# Reshaping a nanobody against a MarR family regulator

The surface this nanobody covered was mostly helical, a patch of leucines, isoleucines and alanine mixed with glutamates and a histidine, with loops at its edges. It belonged to a DNA-binding MarR family transcriptional regulator from Roseobacteraceae.

Target sequence: MKQGIDDKRRMASVVLLERFVRDIYPIKHSKAIQPLQWSILRYLSEMPADRCEVRWIAEFLGLTRAPVTRAIATLEARNLVRQEINSQDARTKKVVLTEQGLHILASDPIILAAERIRQLSEPDQEQFMKSIRTLALKFGSDESEQY

Starting nanobody, 126 residues: EVQLVESGGGVVQPGGSLRLSCAASGFTFSKYPMYWYRQAAGIERELIASIVPTGYSLYVKSVKGRFTISRDNSENTMYLQMNSLRAEDTGLYYCAKDYYREIDPDVPNPRESLYWGQGTLVTVSS

Predicted starting complex, target first:
Amino acid sequence: MKQGIDDKRRMASVVLLERFVRDIYPIKHSKAIQPLQWSILRYLSEMPADRCEVRWIAEFLGLTRAPVTRAIATLEARNLVRQEINSQDARTKKVVLTEQGLHILASDPIILAAERIRQLSEPDQEQFMKSIRTLALKFGSDESEQY
Amino acid sequence: EVQLVESGGGVVQPGGSLRLSCAASGFTFSKYPMYWYRQAAGIERELIASIVPTGYSLYVKSVKGRFTISRDNSENTMYLQMNSLRAEDTGLYYCAKDYYREIDPDVPNPRESLYWGQGTLVTVSS
Repeated sequence: MKQGIDDKRRMASVVLLERFVRDIYPIKHSKAIQPLQWSILRYLSEMPADRCEVRWIAEFLGLTRAPVTRAIATLEARNLVRQEINSQDARTKKVVLTEQGLHILASDPIILAAERIRQLSEPDQEQFMKSIRTLALKFGSDESEQY
Repeated sequence: EVQLVESGGGVVQPGGSLRLSCAASGFTFSKYPMYWYRQAAGIERELIASIVPTGYSLYVKSVKGRFTISRDNSENTMYLQMNSLRAEDTGLYYCAKDYYREIDPDVPNPRESLYWGQGTLVTVSS
């Protein structure tokens, strides 16, 4: 029967998933681009300019503003992003990618991870994506989807 | 040994289309990210699009939705399909490859570490 295998195989699958995610971001040294920093860079490349303020970045990532502000400051110090005054009407700042920021995104670890999924058969890709969406939306959709 | 030869430039009216090609030789094309840059008169070259070996592509916001970068690894050729062209798209278009096979995500490559083609001129005028 279906459920007869046991909880050990479910746990092993989650351990393998944990290793997969960890291996996406190899740790080299303290200056390595961190996962949150990659997420900010990717967000900036995909979202319209009027959604590229700290508040919208933090909201999309499900974080408070403080860690996002710190990550942006680090990225700016590395010349991967810059902050521009949006307009004089709100004294808000937009975060924009520099040329170096856009260039480094060609090495985004998520691209390599997505390629590993592409190597599965098409039916397995569809099943994997359906399954992971189900798991992720159960946690991610309770609050952020309302937004 | 590395050679990048752009072609397909020309004169086109606003709203028109052009397709640029970059023929590559002297390296294992399929293993390198490739880039399109452009240079308007009096301005430094600007990155406009990039494409990784697997085909995933990135664009600056000013061309996103209008330009499509692609590659054919079997023909060692990269393309730039340019639609809805505007006067501000006028300039020399260069293809470029990274000096290194893999980009170090911790140390962004400077422009001096790119190989460049000779450029193909695109003029958008009415």

Structures and effects on binding alike were computed rather than measured, each verdict reflecting a model's assessment of the predicted interface. Numbering is sequential along each chain, with no antibody scheme applied.

At the start, the binder's CDR1 and framework gathered around target Glu99, Leu102 and His103, CDR2 covered target Leu105, Ala106 and Ile111, and CDR3 reached toward target His29 and Arg78. Each variant was made from the best design so far, called the parent sequence, and compared with it.

## Tyr35→Glu and Val52→Phe

Carrying Tyr35→Glu and Val52→Phe, the binder was predicted to bind far less readily. In CDR1, Tyr35 had rested against target His103 and hydrogen-bonded to it, while Val52 in CDR2 had covered target Ala106 and Ile111. The variant could not be placed reliably, so lost ring packing and crowding by phenylalanine both remained possible causes.

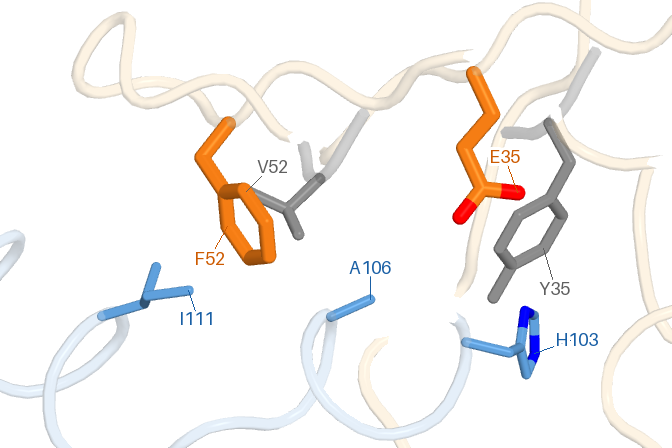
Tyr35→Glu and Val52→Phe near target His103, Ala106 and Ile111, with old side chains gray, new ones orange and target residues blue. Dashes in these pictures mark polar contacts in a single prediction; the text counts only contacts that most of the models share.

## Leu58→Ser

The predicted outcome for Leu58→Ser, against the parent sequence, was a wash. This CDR2 leucine had leaned on target Leu105, which serine only grazed. Other contacts came and went, and a new hydrogen bond from binder Asp98 to target His103 may have offset the losses. Leucine stayed.

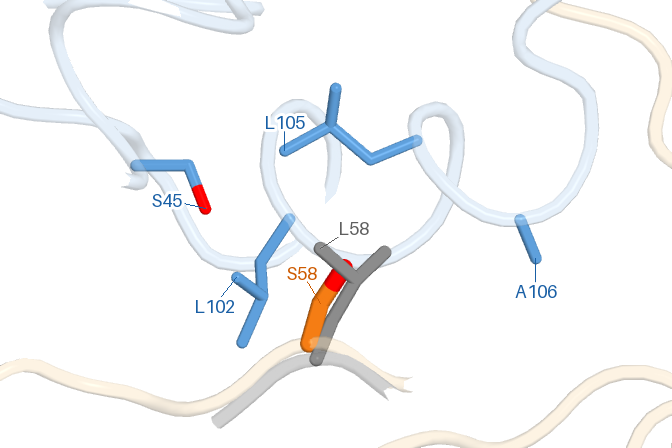
Leu58→Ser beside target Ser45, Leu102, Leu105 and Ala106.

## Pro108→Ser and Asn109→Tyr

Modeling suggested that, with Pro108→Ser and Asn109→Tyr, the binder lost affinity. In CDR3, Pro108 had only brushed target Leu80, Gln100 and Ile104, and Asn109 had lacked a regular partner. No dependable pose emerged, and those sparse contacts did not explain the loss.

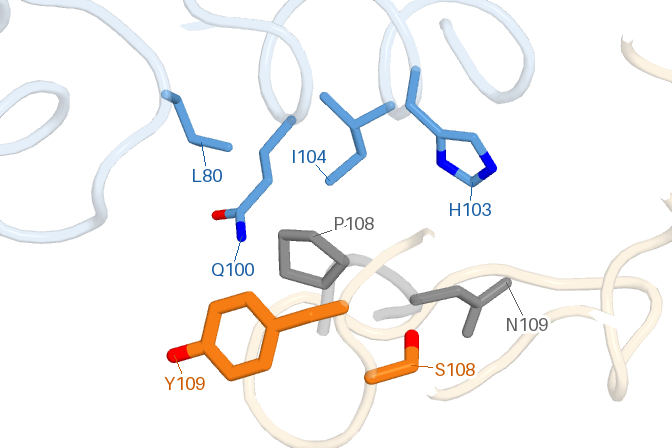
Pro108→Ser and Asn109→Tyr with target Leu80, Gln100, His103 and Ile104.

## Tyr56→Val

With Tyr56→Val, the binder was expected to bind less readily. The CDR2 tyrosine had lain against target Ile111, and the variant had no trustworthy pose. Valine is hydrophobic, but it was probably too short to stand in for the ring.

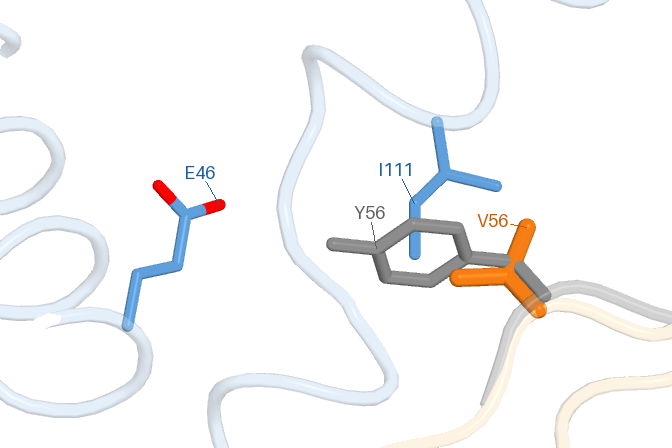
Tyr56→Val near target Glu46 and Ile111.

## Pro33→Val

For Pro33→Val, the computed result was a gain over the parent sequence. Proline at this CDR1 position had made no lasting contact, whereas valine settled against target Ala106. A small branched hydrocarbon suits alanine's methyl group, and the fit apparently outweighed CDR3's lost contacts with target His29 and Ser107. Val33 was carried forward.

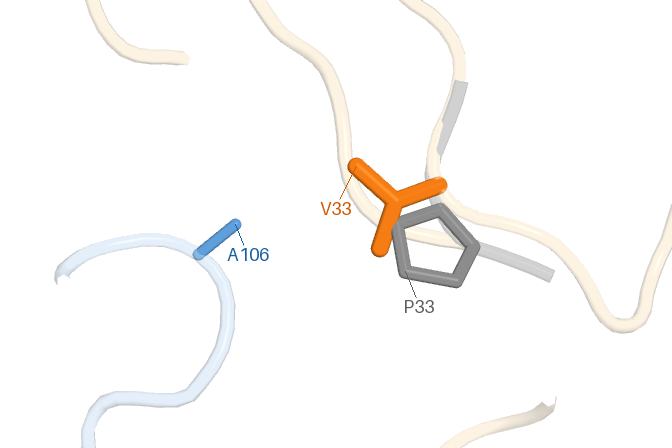
Pro33→Val beside target Ala106.

## Leu58→Ser and Arg101→Leu

Modeled affinity fell with Leu58→Ser and Arg101→Leu. Serine again gave up the packing against target Leu105, and in CDR3 the arginine's faint touch on target Ser107 disappeared. Serine alone had been harmless, which cast suspicion on Arg101→Leu, although the parent sequence had changed in between.

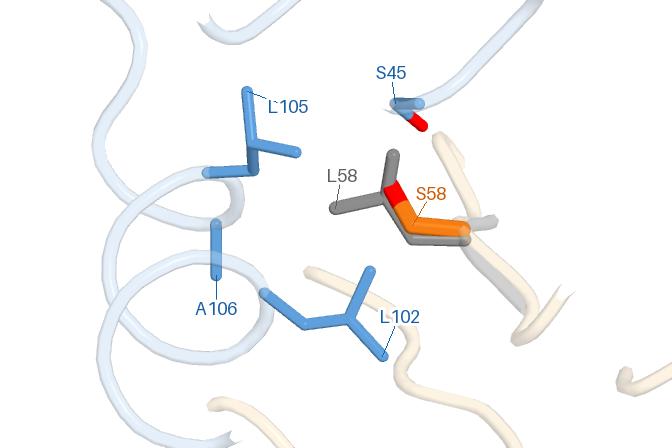
Leu58→Ser with target Ser45, Leu102, Leu105 and Ala106.

## Pro108→Asp

Given Pro108→Asp, the binder was predicted to bind about as before. The new residue hydrogen-bonded to target Gln100 through its backbone, a contact that needs no acidic side chain, and binder Leu58 added packing against target Ala106. The mutation was not kept.

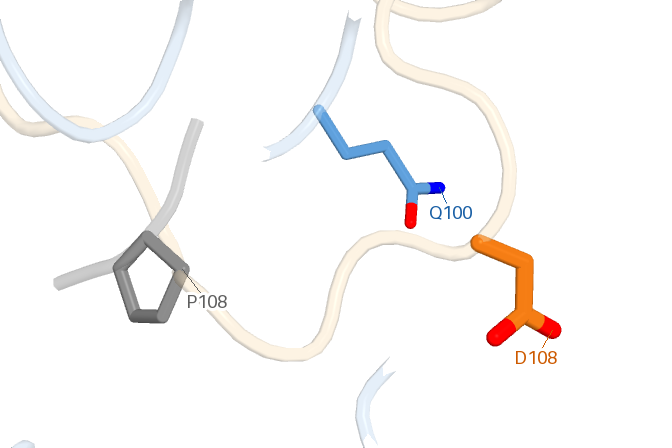
Pro108→Asp near target Gln100, with the old binder laid onto the new pose.

## Thr54→Gln and Tyr56→Phe

Set against the parent sequence, Thr54→Gln with Tyr56→Phe came out roughly even in predicted binding. In CDR2, Thr54 had been skimming target Ile111 and Glu115, and glutamine pressed against Ile111. Phenylalanine preserved tyrosine's contact with that isoleucine, suggesting that the ring mattered more than its hydroxyl. Neither mutation was adopted.

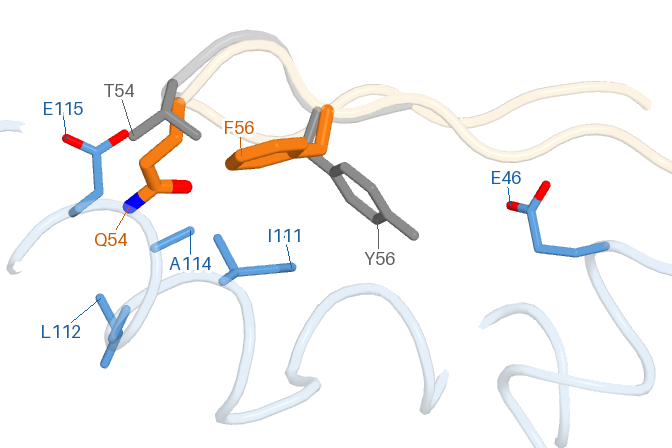
Thr54→Gln and Tyr56→Phe among target Glu46, Ile111, Leu112, Ala114 and Glu115.

## Leu58→Gly and Asn109→Glu

Modeling indicated a large loss of affinity upon Leu58→Gly and Asn109→Glu. Leucine had covered target Leu105, while asparagine had just reached target Gln100. Glycine may have loosened CDR2, or the new charge may have suited an acidic neighborhood poorly, but the variant gave no reliable structure to check.

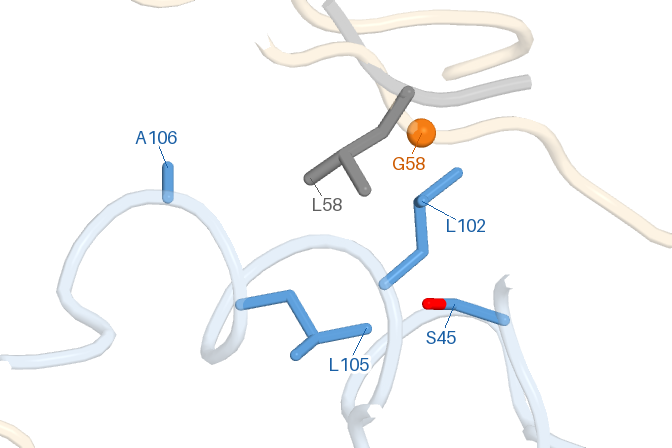
Leu58→Gly near target Ser45, Leu102, Leu105 and Ala106.

## Thr54→Lys

Bearing Thr54→Lys, the binder was expected to engage the target less readily. Lysine lay against target Glu115, which threonine had touched only lightly, but formed no salt bridge. The contacts did not explain the decline, though repulsion from nearby target Arg118 was one possibility.

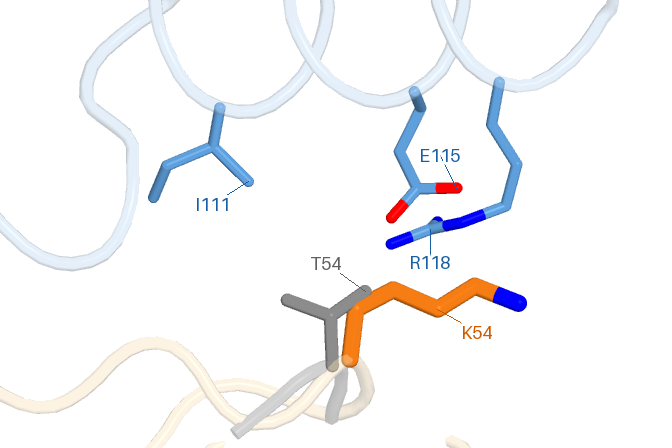
Thr54→Lys with target Ile111, Glu115 and Arg118.

## Leu58→Asn and Tyr99→Lys

The predicted outcome for Leu58→Asn and Tyr99→Lys was an improvement on the parent sequence. Asparagine held on to target Leu105 and added a hydrogen bond to target Ser45, so a polar side chain of roughly leucine's size seemed to suit this boundary between greasy and polar surface. Elsewhere, binder Asp98 bonded to target His103, and binder Pro110 met target Glu99.

Binder position 99, in CDR3, had no consistent contact before or after, but an indirect contribution could not be excluded. Both mutations were carried forward.

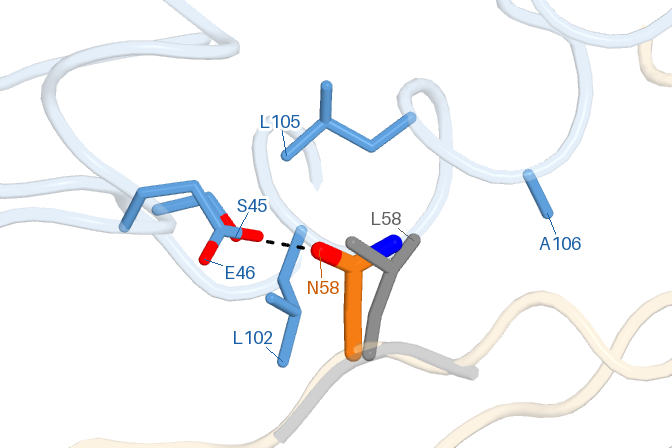
Leu58→Asn among target Ser45, Glu46, Leu102, Leu105 and Ala106.

## Tyr32→Glu and Pro110→Val

Modeling suggested that the binder gained affinity with Tyr32→Glu and Pro110→Val. Position 32 in CDR1 had no stable partner in either form. In CDR3, valine kept proline's packing against target Gln100 and His103 but not Glu99, while binder Pro105 picked up target Ile33 and binder Ile103 left target Ala106. These exchanges offered no clear explanation, though the loop may have settled more comfortably. Both mutations joined the parent sequence.

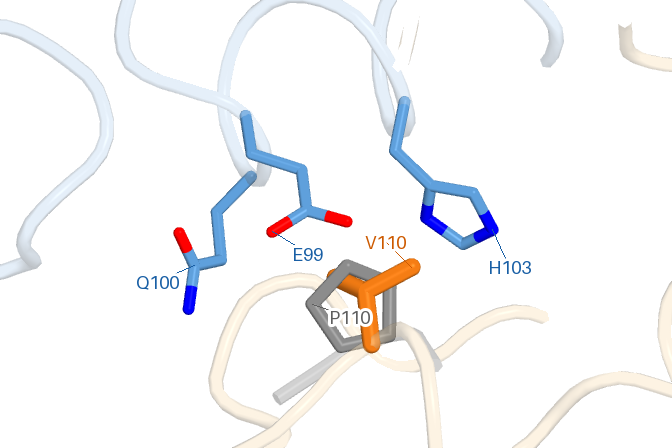
Pro110→Val beside target Glu99, Gln100 and His103.

## Asp106→Ile

After Asp106→Ile, the binder was predicted to bind less readily. The CDR3 aspartate had formed a salt bridge with target Arg78, and isoleucine rested against target Lys31 instead. Hydrophobic contact with a lysine was apparently a poor exchange for a charge pair.

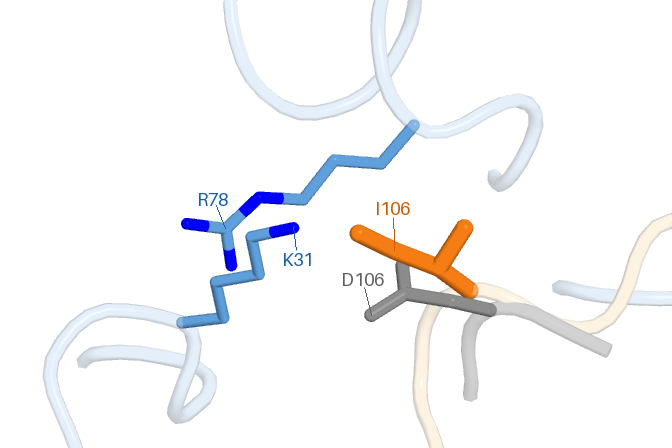
Asp106→Ile near target Lys31 and Arg78.

## Tyr35→Ser and Asp98→Leu

Relative to the parent sequence, Tyr35→Ser with Asp98→Leu brought a large loss in computed binding. Both original residues had hydrogen-bonded to target His103. Serine scarcely reached it, and the CDR3 leucine found no steady partner. Binder Tyr37 took up a bond to the histidine, but other contacts shifted too, and binder Asn58 lost its bond to target Ser45. Removing two of the histidine's partners at once was the likely cause.

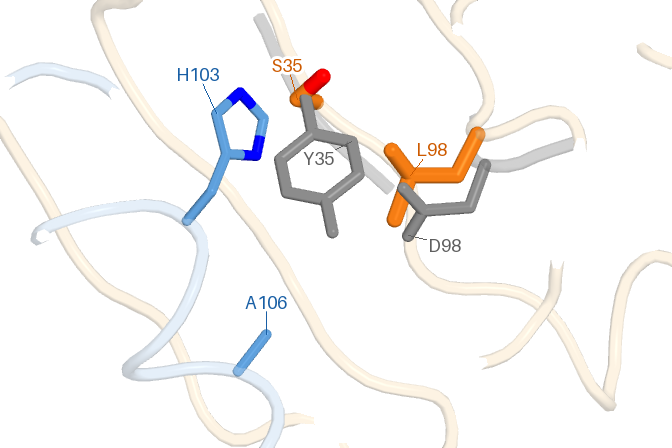
Tyr35→Ser and Asp98→Leu with target His103 and Ala106.

## Pro108→Gln

The binder retained its modeled affinity upon Pro108→Gln. By now the proline made a backbone hydrogen bond to target Gln100, and glutamine did the same, consistent with the side chain mattering little. Proline stayed.

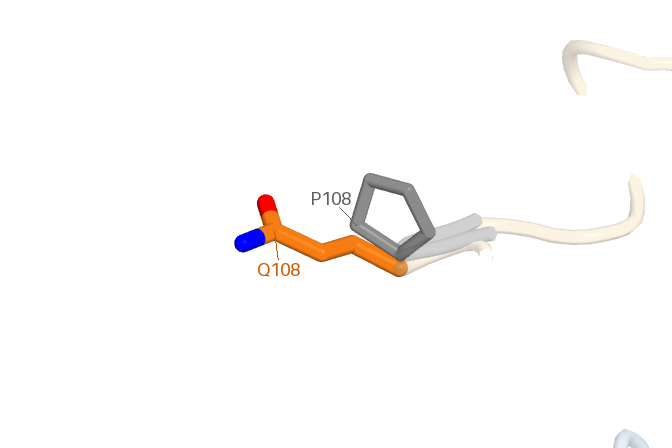
Pro108→Gln, with no target residue close enough to be drawn.

## Tyr35→Leu and Thr54→Ser

With Tyr35→Leu and Thr54→Ser, the binder was expected to bind much as before. Leucine lost the hydrogen bond to target His103 but still nestled against it, hinting that bulk counted for more than the hydroxyl. Serine only skirted target Glu115, where threonine had packed. The parent sequence was left unchanged.

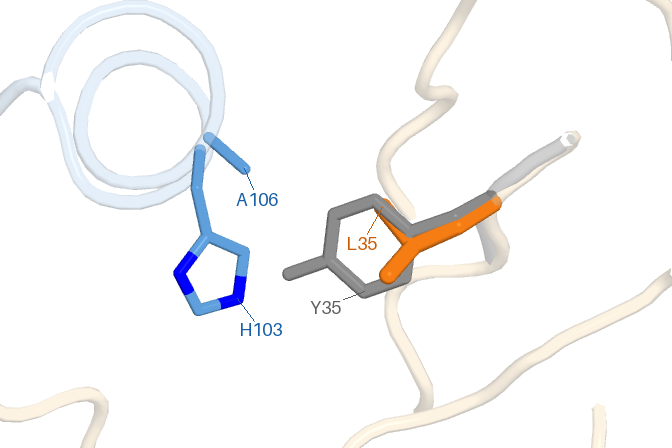
Tyr35→Leu beside target His103 and Ala106.

## The resulting nanobody

The best design combined Tyr32→Glu, Pro33→Val, Leu58→Asn, Tyr99→Lys and Pro110→Val. It was predicted to bind far better than the starting nanobody, with a confidently modeled interface.

Final sequence: EVQLVESGGGVVQPGGSLRLSCAASGFTFSKEVMYWYRQAAGIERELIASIVPTGYSNYVKSVKGRFTISRDNSENTMYLQMNSLRAEDTGLYYCAKDKYREIDPDVPNVRESLYWGQGTLVTVSS

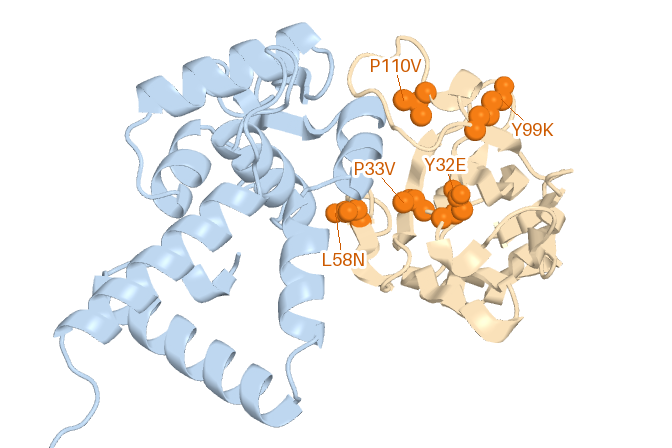
The whole final complex, with the target pale blue, the binder pale orange and side chains that differ from the start as orange spheres.

## What this target wants from a binder

The predictions favored a binder that surrounded target His103, here with hydrogen bonds from Tyr35 and Asp98 and packing from Tyr35, Leu47, Ile103 and Val110. Binder Tyr37 and Arg111 held target Glu99, and binder Lys61 and Lys64 bonded to the backbone around target Ser45, though these four were never mutated.

Over target Ala106 and Ile111, the models preferred hydrophobic cover from the binder: valine at 33, the only gain traced to a single mutation, alongside Val52 and an aromatic ring at 56. They also favored an acid at binder position 106, facing target Arg78. Paired mutations pointed, less firmly, to asparagine at binder position 58 and to a side chain with enough hydrophobic bulk to pack at 35.

The predictions argued against shrinking the binder's ring at 56 to valine, placing lysine at 54 or trading the salt bridge at 106 for hydrophobic contact. The largest predicted losses came from pairs that included glutamate or serine at binder position 35, or glycine at 58. Binder position 108, which met the target through its backbone, left room for variation.